Client: The target is the SKP1-like protein from Papaver: MITLKSCDKKFFVIEETVALQSKTLKRMMAGNENDEHILVPLTTIKGNVLAEVLDYCTKHAEVETSEEDKKIWDAQFVNFELDDETNSRMLLDMFQAAKFLNIEGLMDLTREKASEWMPRKTPEAKEAILRRIENHRQLND

The starting minibinder is: MSEDERLIEELQRRIQFLADRLREFRRRGESGTAAYIHLALMKDIAEDDVERARERVERARRQ

The predicted pose of the binder on its target:
């Protein structure tokens, strides 16, 4: 069992099979093979984000769930609208957490979801974003 | 210079540009806006692309 502590001091106790979804936690466990109670402080990850990340890891640690069923679950896990700031913030925070914890499947899932966001913007919204970027370049040149 | 090394230089320039834009948004108190969140995500993805390209360069060097 491994205990994770979020930056807002929420505690999550997880099985080793769940923790092994993270290469970062895997390395920490290898360095502490004789410790039965490992506490890992995650100083940059809030508890609500960590809960979502661990839901992903728990699902992907299931032995009896097929890879096809995991893909269906993944699609539902990120099935939300990105023009909502709360959803966009969660996606960003999950990507950052997955990168820190080195959870490749979650990094790829969040990256793929993010790529869908730009095609769903209207041409006017895309142009507004690009204009802000271009104006910065011209002012700094 | 390899193709991956040229990609890394291009991505690093984009990362610096995005970092500067994000800092400006933060100074204006606009870090909660969708535009800020989008730019932040673009920067994080570009940084991951740099890491992946660096790994490819390292693998090629060891061969």

Consultant: All the structures and binding changes here are computed by a model that scores predicted interfaces, and none is measured.

Client: The first round is D49R in the binder. What happens?

Consultant: It is predicted to impair binding. D49, on the binder's second helix, forms a salt bridge with the target's R111. With arginine there, the model cannot place the binder reliably, probably because an attraction has become a repulsion. The starting design remains the baseline.

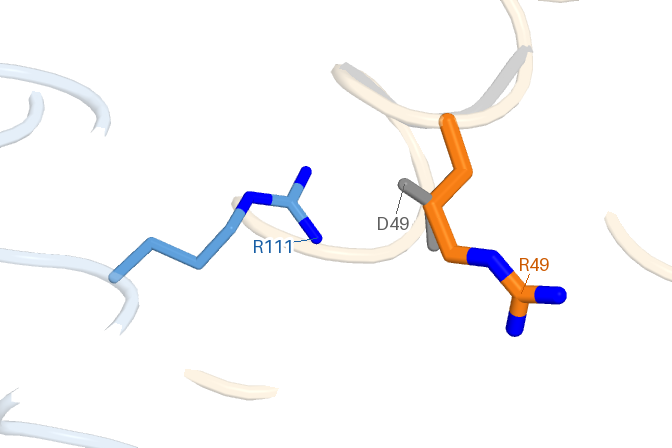
D49R beside the target's R111, with the old side chain gray, the new one orange and target residues blue. The close-ups each come from a single predicted structure, whose polar contacts are dashed; a bond that most other predictions lack is treated as absent in the text.

Client: What about F25K together with D48H?

Consultant: The pair is predicted to improve binding and becomes the baseline. On the second helix, D48 lies against the target's F95 and pairs with R111. H48 gives up that salt bridge but packs against F95, K99 and M107, surroundings that may suit a ring. On the first helix, F25 has no consistent target contact, while K25 sits near the target's similarly charged K121.

The binder also shifts: its S31 loses a backbone hydrogen bond to the target's R89, its A40 leaves L92, and its E51 loses a salt bridge to K99. Neither replacement can be credited alone.

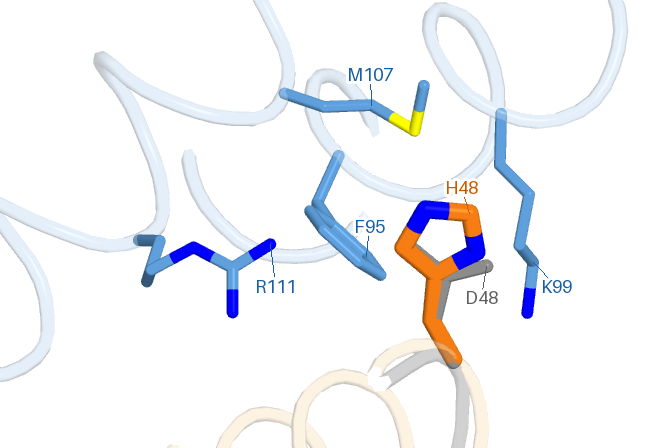
D48H with the target's F95, K99, M107 and R111.

Client: How does L41A fare?

Consultant: Computed binding goes down sharply. L41, in the middle of the second helix, fits against a hydrophobic patch formed by the target's L91, L92, F95 and A114. The alanine variant has no dependable bound position, which suggests that a methyl group is too small to fill the space. L41 stays.

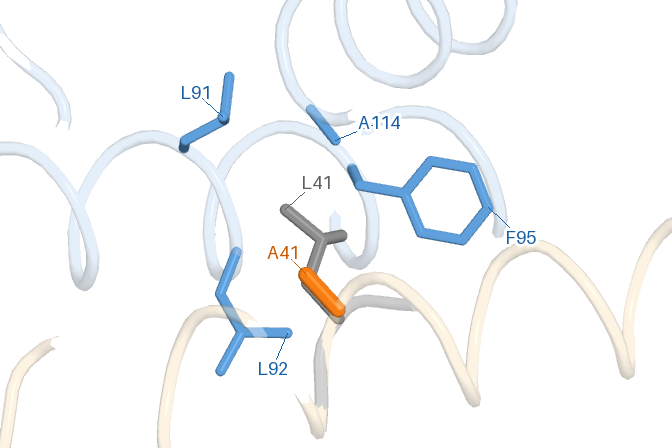
L41A with the target's L91, L92, F95 and A114.

Client: And I37H, one helical turn earlier?

Consultant: That design is predicted to bind much more tightly and is the new baseline. I37 packs against the target's S88, R89 and L92. H37 lies along E85, S88 and R89, hydrogen bonding to S88 and to the backbone of E85 and R89. Histidine offers both a flat surface and polar nitrogens, which seems to suit this polar stretch of helix.

The binder moves as well, bringing its A34 against the target's D83 and restoring the contacts of its A40 with L92 and its E51 with K99.

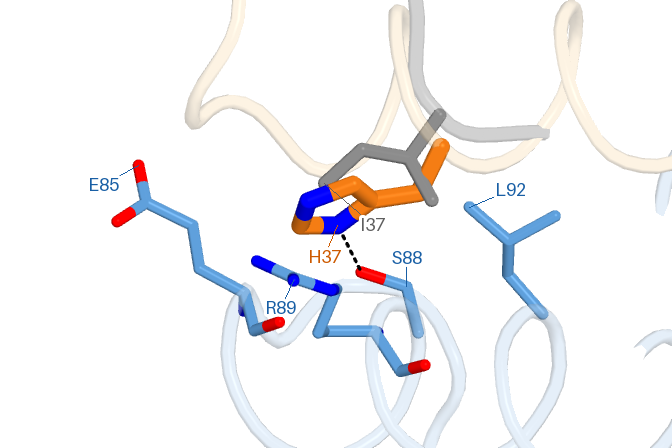
I37H with the target's E85, S88, R89 and L92.

Client: What does M42Q do?

Consultant: It is predicted to be very harmful, so M42 stays. This second-helix methionine only grazes the target's A114, yet glutamine leaves the binder's placement uncertain. So little contact doesn't explain the loss. Perhaps methionine supports the binder's own fold.

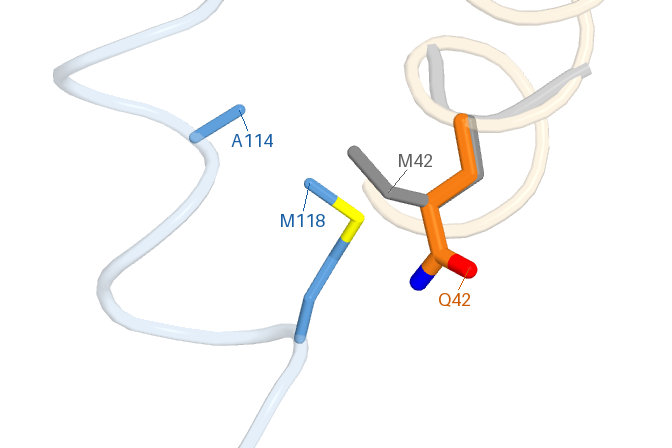
M42Q near the target's A114 and M118.

Client: Suppose L41W is combined with R52I?

Consultant: The result is far inferior by the score, and neither is kept. The binder's L41 occupies the patch at the target's L91, L92, F95 and A114, while its R52, farther along the helix, sits near the positive R111. No trustworthy complex emerges for the variant. Tryptophan may crowd the patch, outweighing any relief of charge repulsion, but this round cannot separate the two replacements.

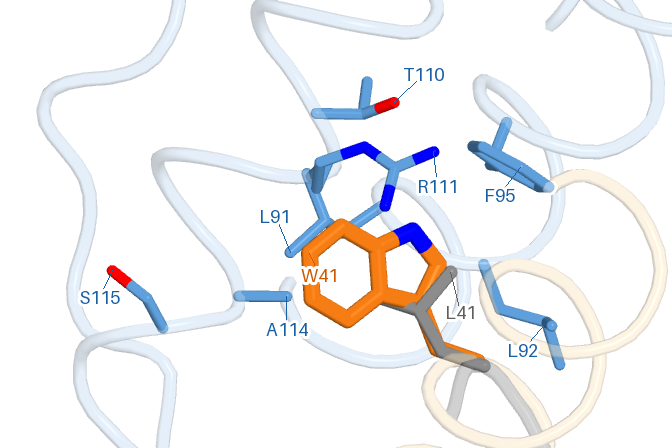
L41W among target residues including L91, L92, F95, R111 and A114.

Client: What comes of D44Y?

Consultant: Predicted binding is much weaker, and the baseline stands. D44, on the second helix, rests against the target's F95 and hydrogen bonds to Q96. Y44 keeps those contacts and reaches L92, while the binder's H48 gains a hydrogen bond to the target's K99. The added contacts don't account for the drop, though the large ring may be hard to accommodate.

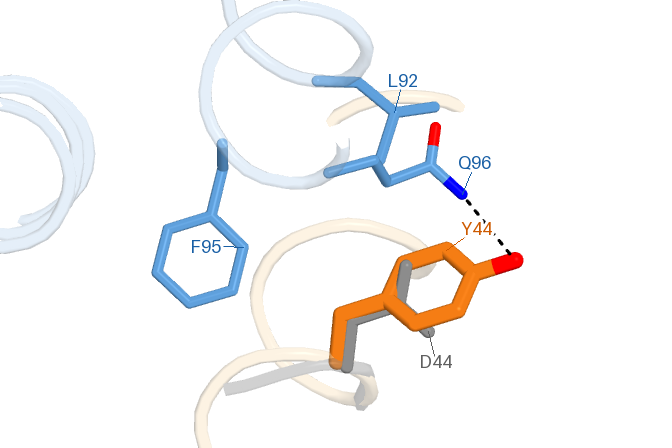
D44Y with the target's L92, F95 and Q96.

Client: How about H37S?

Consultant: It is predicted to impair binding severely. Of histidine's packing and hydrogen bonds along the target's E85, S88 and R89, serine retains only packing against S88. It is polar, but apparently too short to span the site. H37 stays.

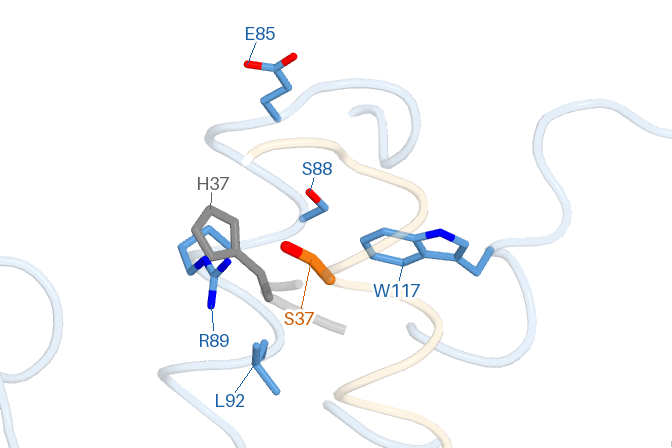
H37S with the target's E85, S88, R89, L92 and W117.

Client: And D44V?

Consultant: Computed binding goes up, and V44 joins the baseline. Valine still packs against the target's F95 but loses aspartate's hydrogen bond to Q96. A compact nonpolar group is probably a better neighbor for that aromatic ring than a carboxylate, which is costly to shield from water.

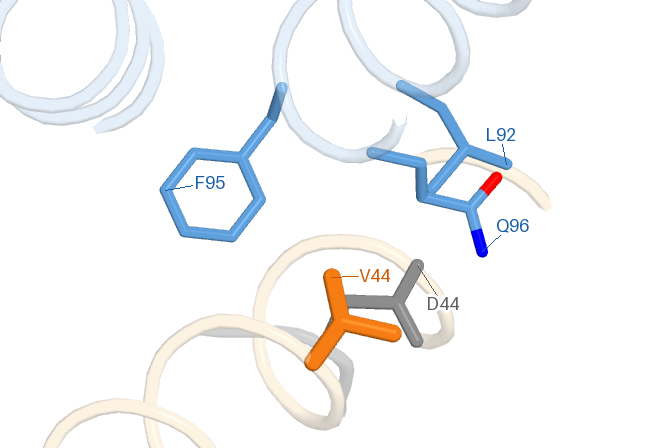
D44V with the target's L92, F95 and Q96.

Client: What if H37I restores the original residue?

Consultant: The reversal is predicted to be very harmful and is dropped. Isoleucine packs against the target's E85, S88, R89 and L92, but its side chain cannot make histidine's hydrogen bonds. The binder's A40 also leaves the target's L92, although its H38 gains a hydrogen bond to W117. Packing alone appears insufficient at position 37.

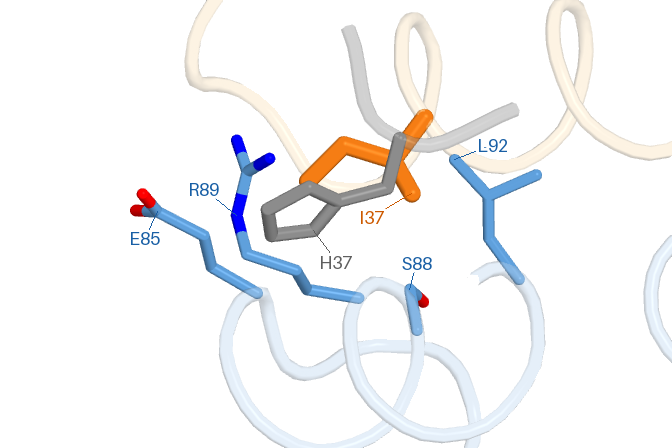
H37I with the target's E85, S88, R89 and L92.

Client: Where does V44L leave things?

Consultant: Computed binding is about the same, so the baseline keeps valine. Leucine reaches the target's L92 as well as F95, and the binder's H48 gains a hydrogen bond to the target's K99. Those additions bring no clear benefit. Position 44 seems to prefer either aliphatic residue to aspartate or tyrosine.

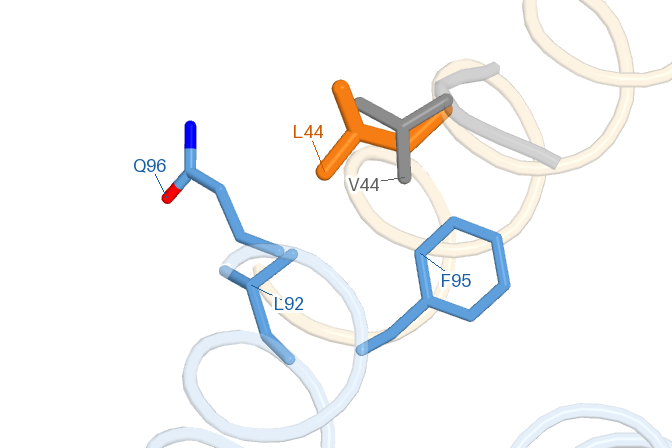
V44L with the target's L92, F95 and Q96.

Client: What about H38F with D49Q?

Consultant: Together they are predicted to impair binding greatly, and neither is carried forward. On the second helix, F38 packs against W117 in a target loop, just as H38 does. Q49 loses aspartate's salt bridge to the target's R111 and finds no lasting partner. The lost charge is the likelier cause, though the pair alone cannot establish that.

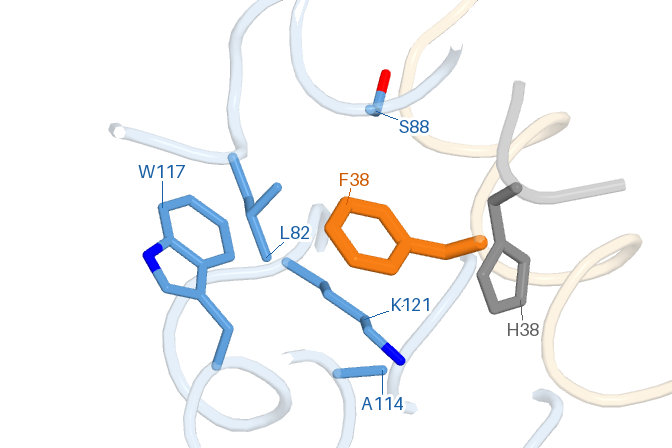
H38F with the target's L82, S88, A114, W117 and K121.

Client: How does G32M do?

Consultant: It is predicted to be harmless but no help, so G32 stays. In the loop between the binder's helices, glycine and methionine alike only brush the target's E85. The binder's H37 trades its hydrogen bonds to S88 and the target backbone for one to the E85 side chain, suggesting that its exact partners can vary.

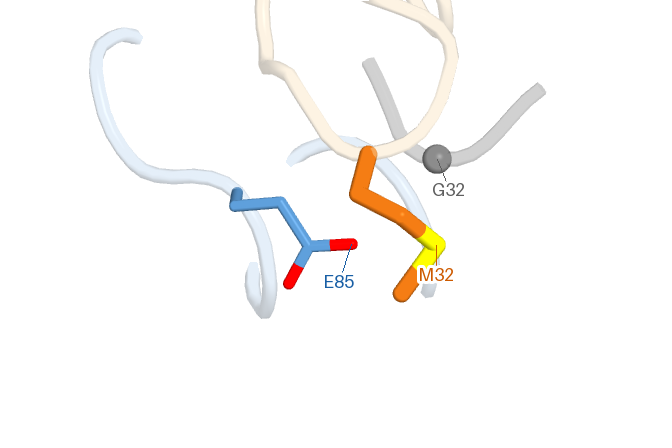
G32M near the target's E85.

Client: And H38F by itself?

Consultant: It is about level with the baseline by the score and is not adopted. Phenylalanine keeps histidine's packing against the target's W117 and adds M118, while the binder's R21 comes near the target's similarly charged R132. Either ring seems acceptable, which points to D49Q as the cause of the earlier pair's decline.

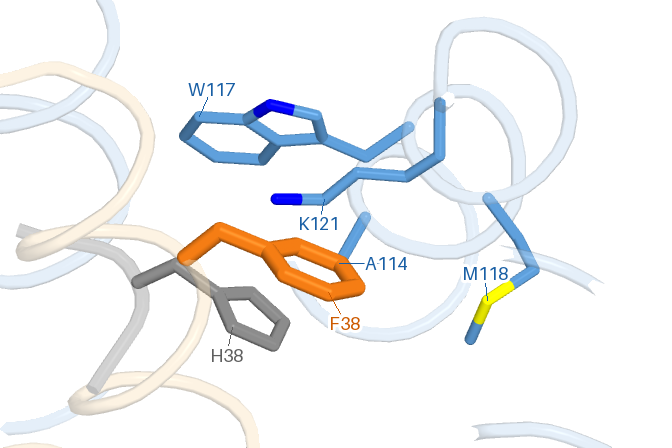
H38F with the target's A114, W117, M118 and K121.

Client: What is the prediction for H37Q?

Consultant: The variant is predicted to bind far more weakly, so histidine remains. Glutamine packs against the target's S88 and R89 but loses E85 and histidine's hydrogen bonds, and the binder's A40 parts from the target's L92. An amide can hydrogen bond in principle, so the shape and rigidity of the ring probably matter too.

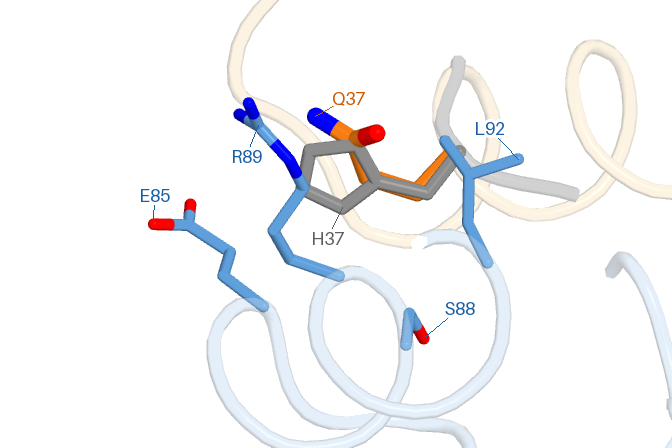
H37Q with the target's E85, S88, R89 and L92.

Client: What happens with A40K?

Consultant: Computed binding hardly moves, and A40 is retained. Both residues pack against the target's L92 from the second helix. Lysine's hydrocarbon stem may supply that contact while its charged tip stays in water.

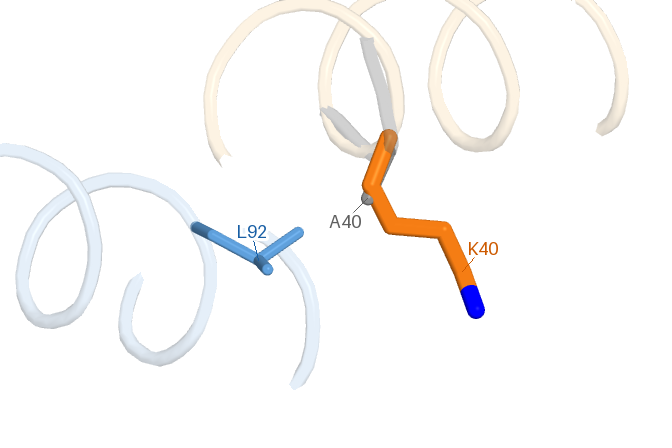
A40K beside the target's L92.

Client: And H37S again, now with V44 in the baseline?

Consultant: Once more it is far inferior by the score and is not kept. Serine touches only the target's S88, losing histidine's hydrogen bonds and its packing against E85 and R89. Valine at the binder's position 44 evidently doesn't compensate.

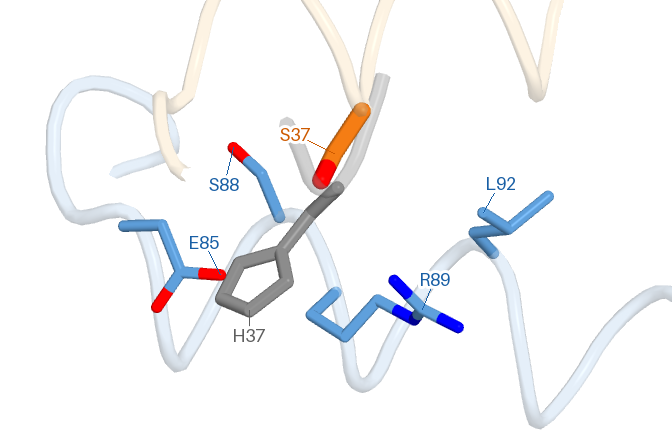
H37S with the target's E85, S88, R89 and L92.

Client: What about D49T?

Consultant: It is predicted to be very harmful, and D49 stays. Threonine has no charge to continue the salt bridge with the target's R111, and the model no longer settles on a bound arrangement. With the arginine and glutamine results, this suggests that the negative charge matters.

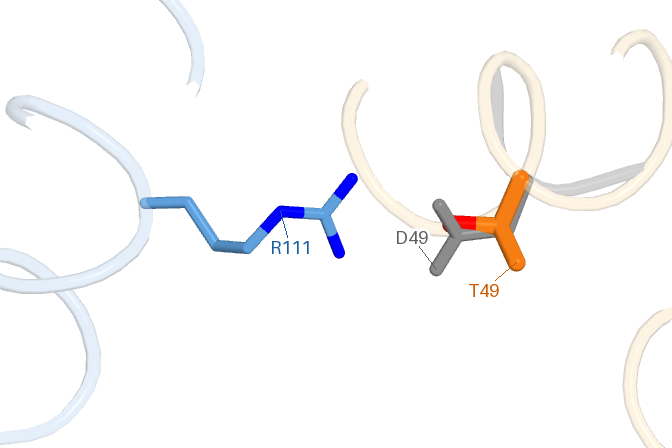
D49T beside the target's R111.

Client: Which design is best overall?

Consultant: The one carrying F25K, I37H, D44V and D48H. It is predicted to bind much more tightly than the start, with a confidently modelled interface.

Its sequence is: MSEDERLIEELQRRIQFLADRLREKRRRGESGTAAYHHLALMKVIAEHDVERARERVERARRQ

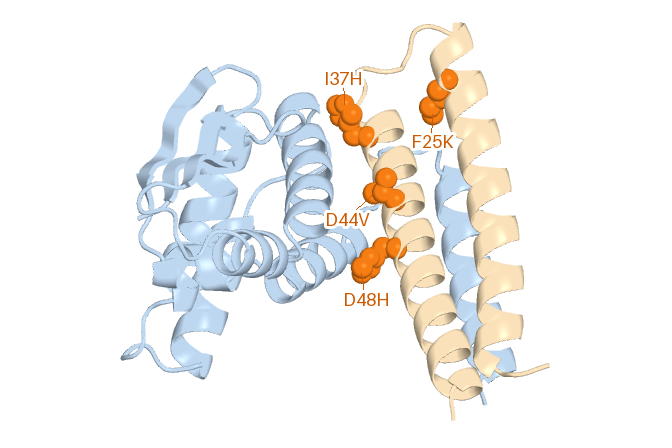
The final complex, with the target pale blue, the binder pale orange and the side chains that differ from the start as orange spheres.

Client: So what does this target want from a binder?

Consultant: The predictions favor a helix with a nonpolar middle and polar anchors on either side. The binder's L41 fills the patch at the target's L91, L92, F95 and A114, supported by valine or leucine at 44 and by I45 against F95 and R111. On one side, they favor histidine at 37, packing and hydrogen bonding along the target's E85, S88 and R89. On the other, they favor aspartate at 49, opposite the target's R111.

The binder's H48 lies against the target's F95, K99 and M107, and its E51 pairs with K99, though neither is tested alone. Position 38 accepts histidine or phenylalanine against the target's W117, and positions 32 and 40 tolerate the longer residues tried.

The predictions argue against removing or reversing the charge at 49, putting serine, glutamine or isoleucine at 37, or using tyrosine at 44. They also disfavor shrinking L41 to alanine, possibly enlarging it to tryptophan, and replacing M42 with glutamine, even though that methionine has little contact with the target.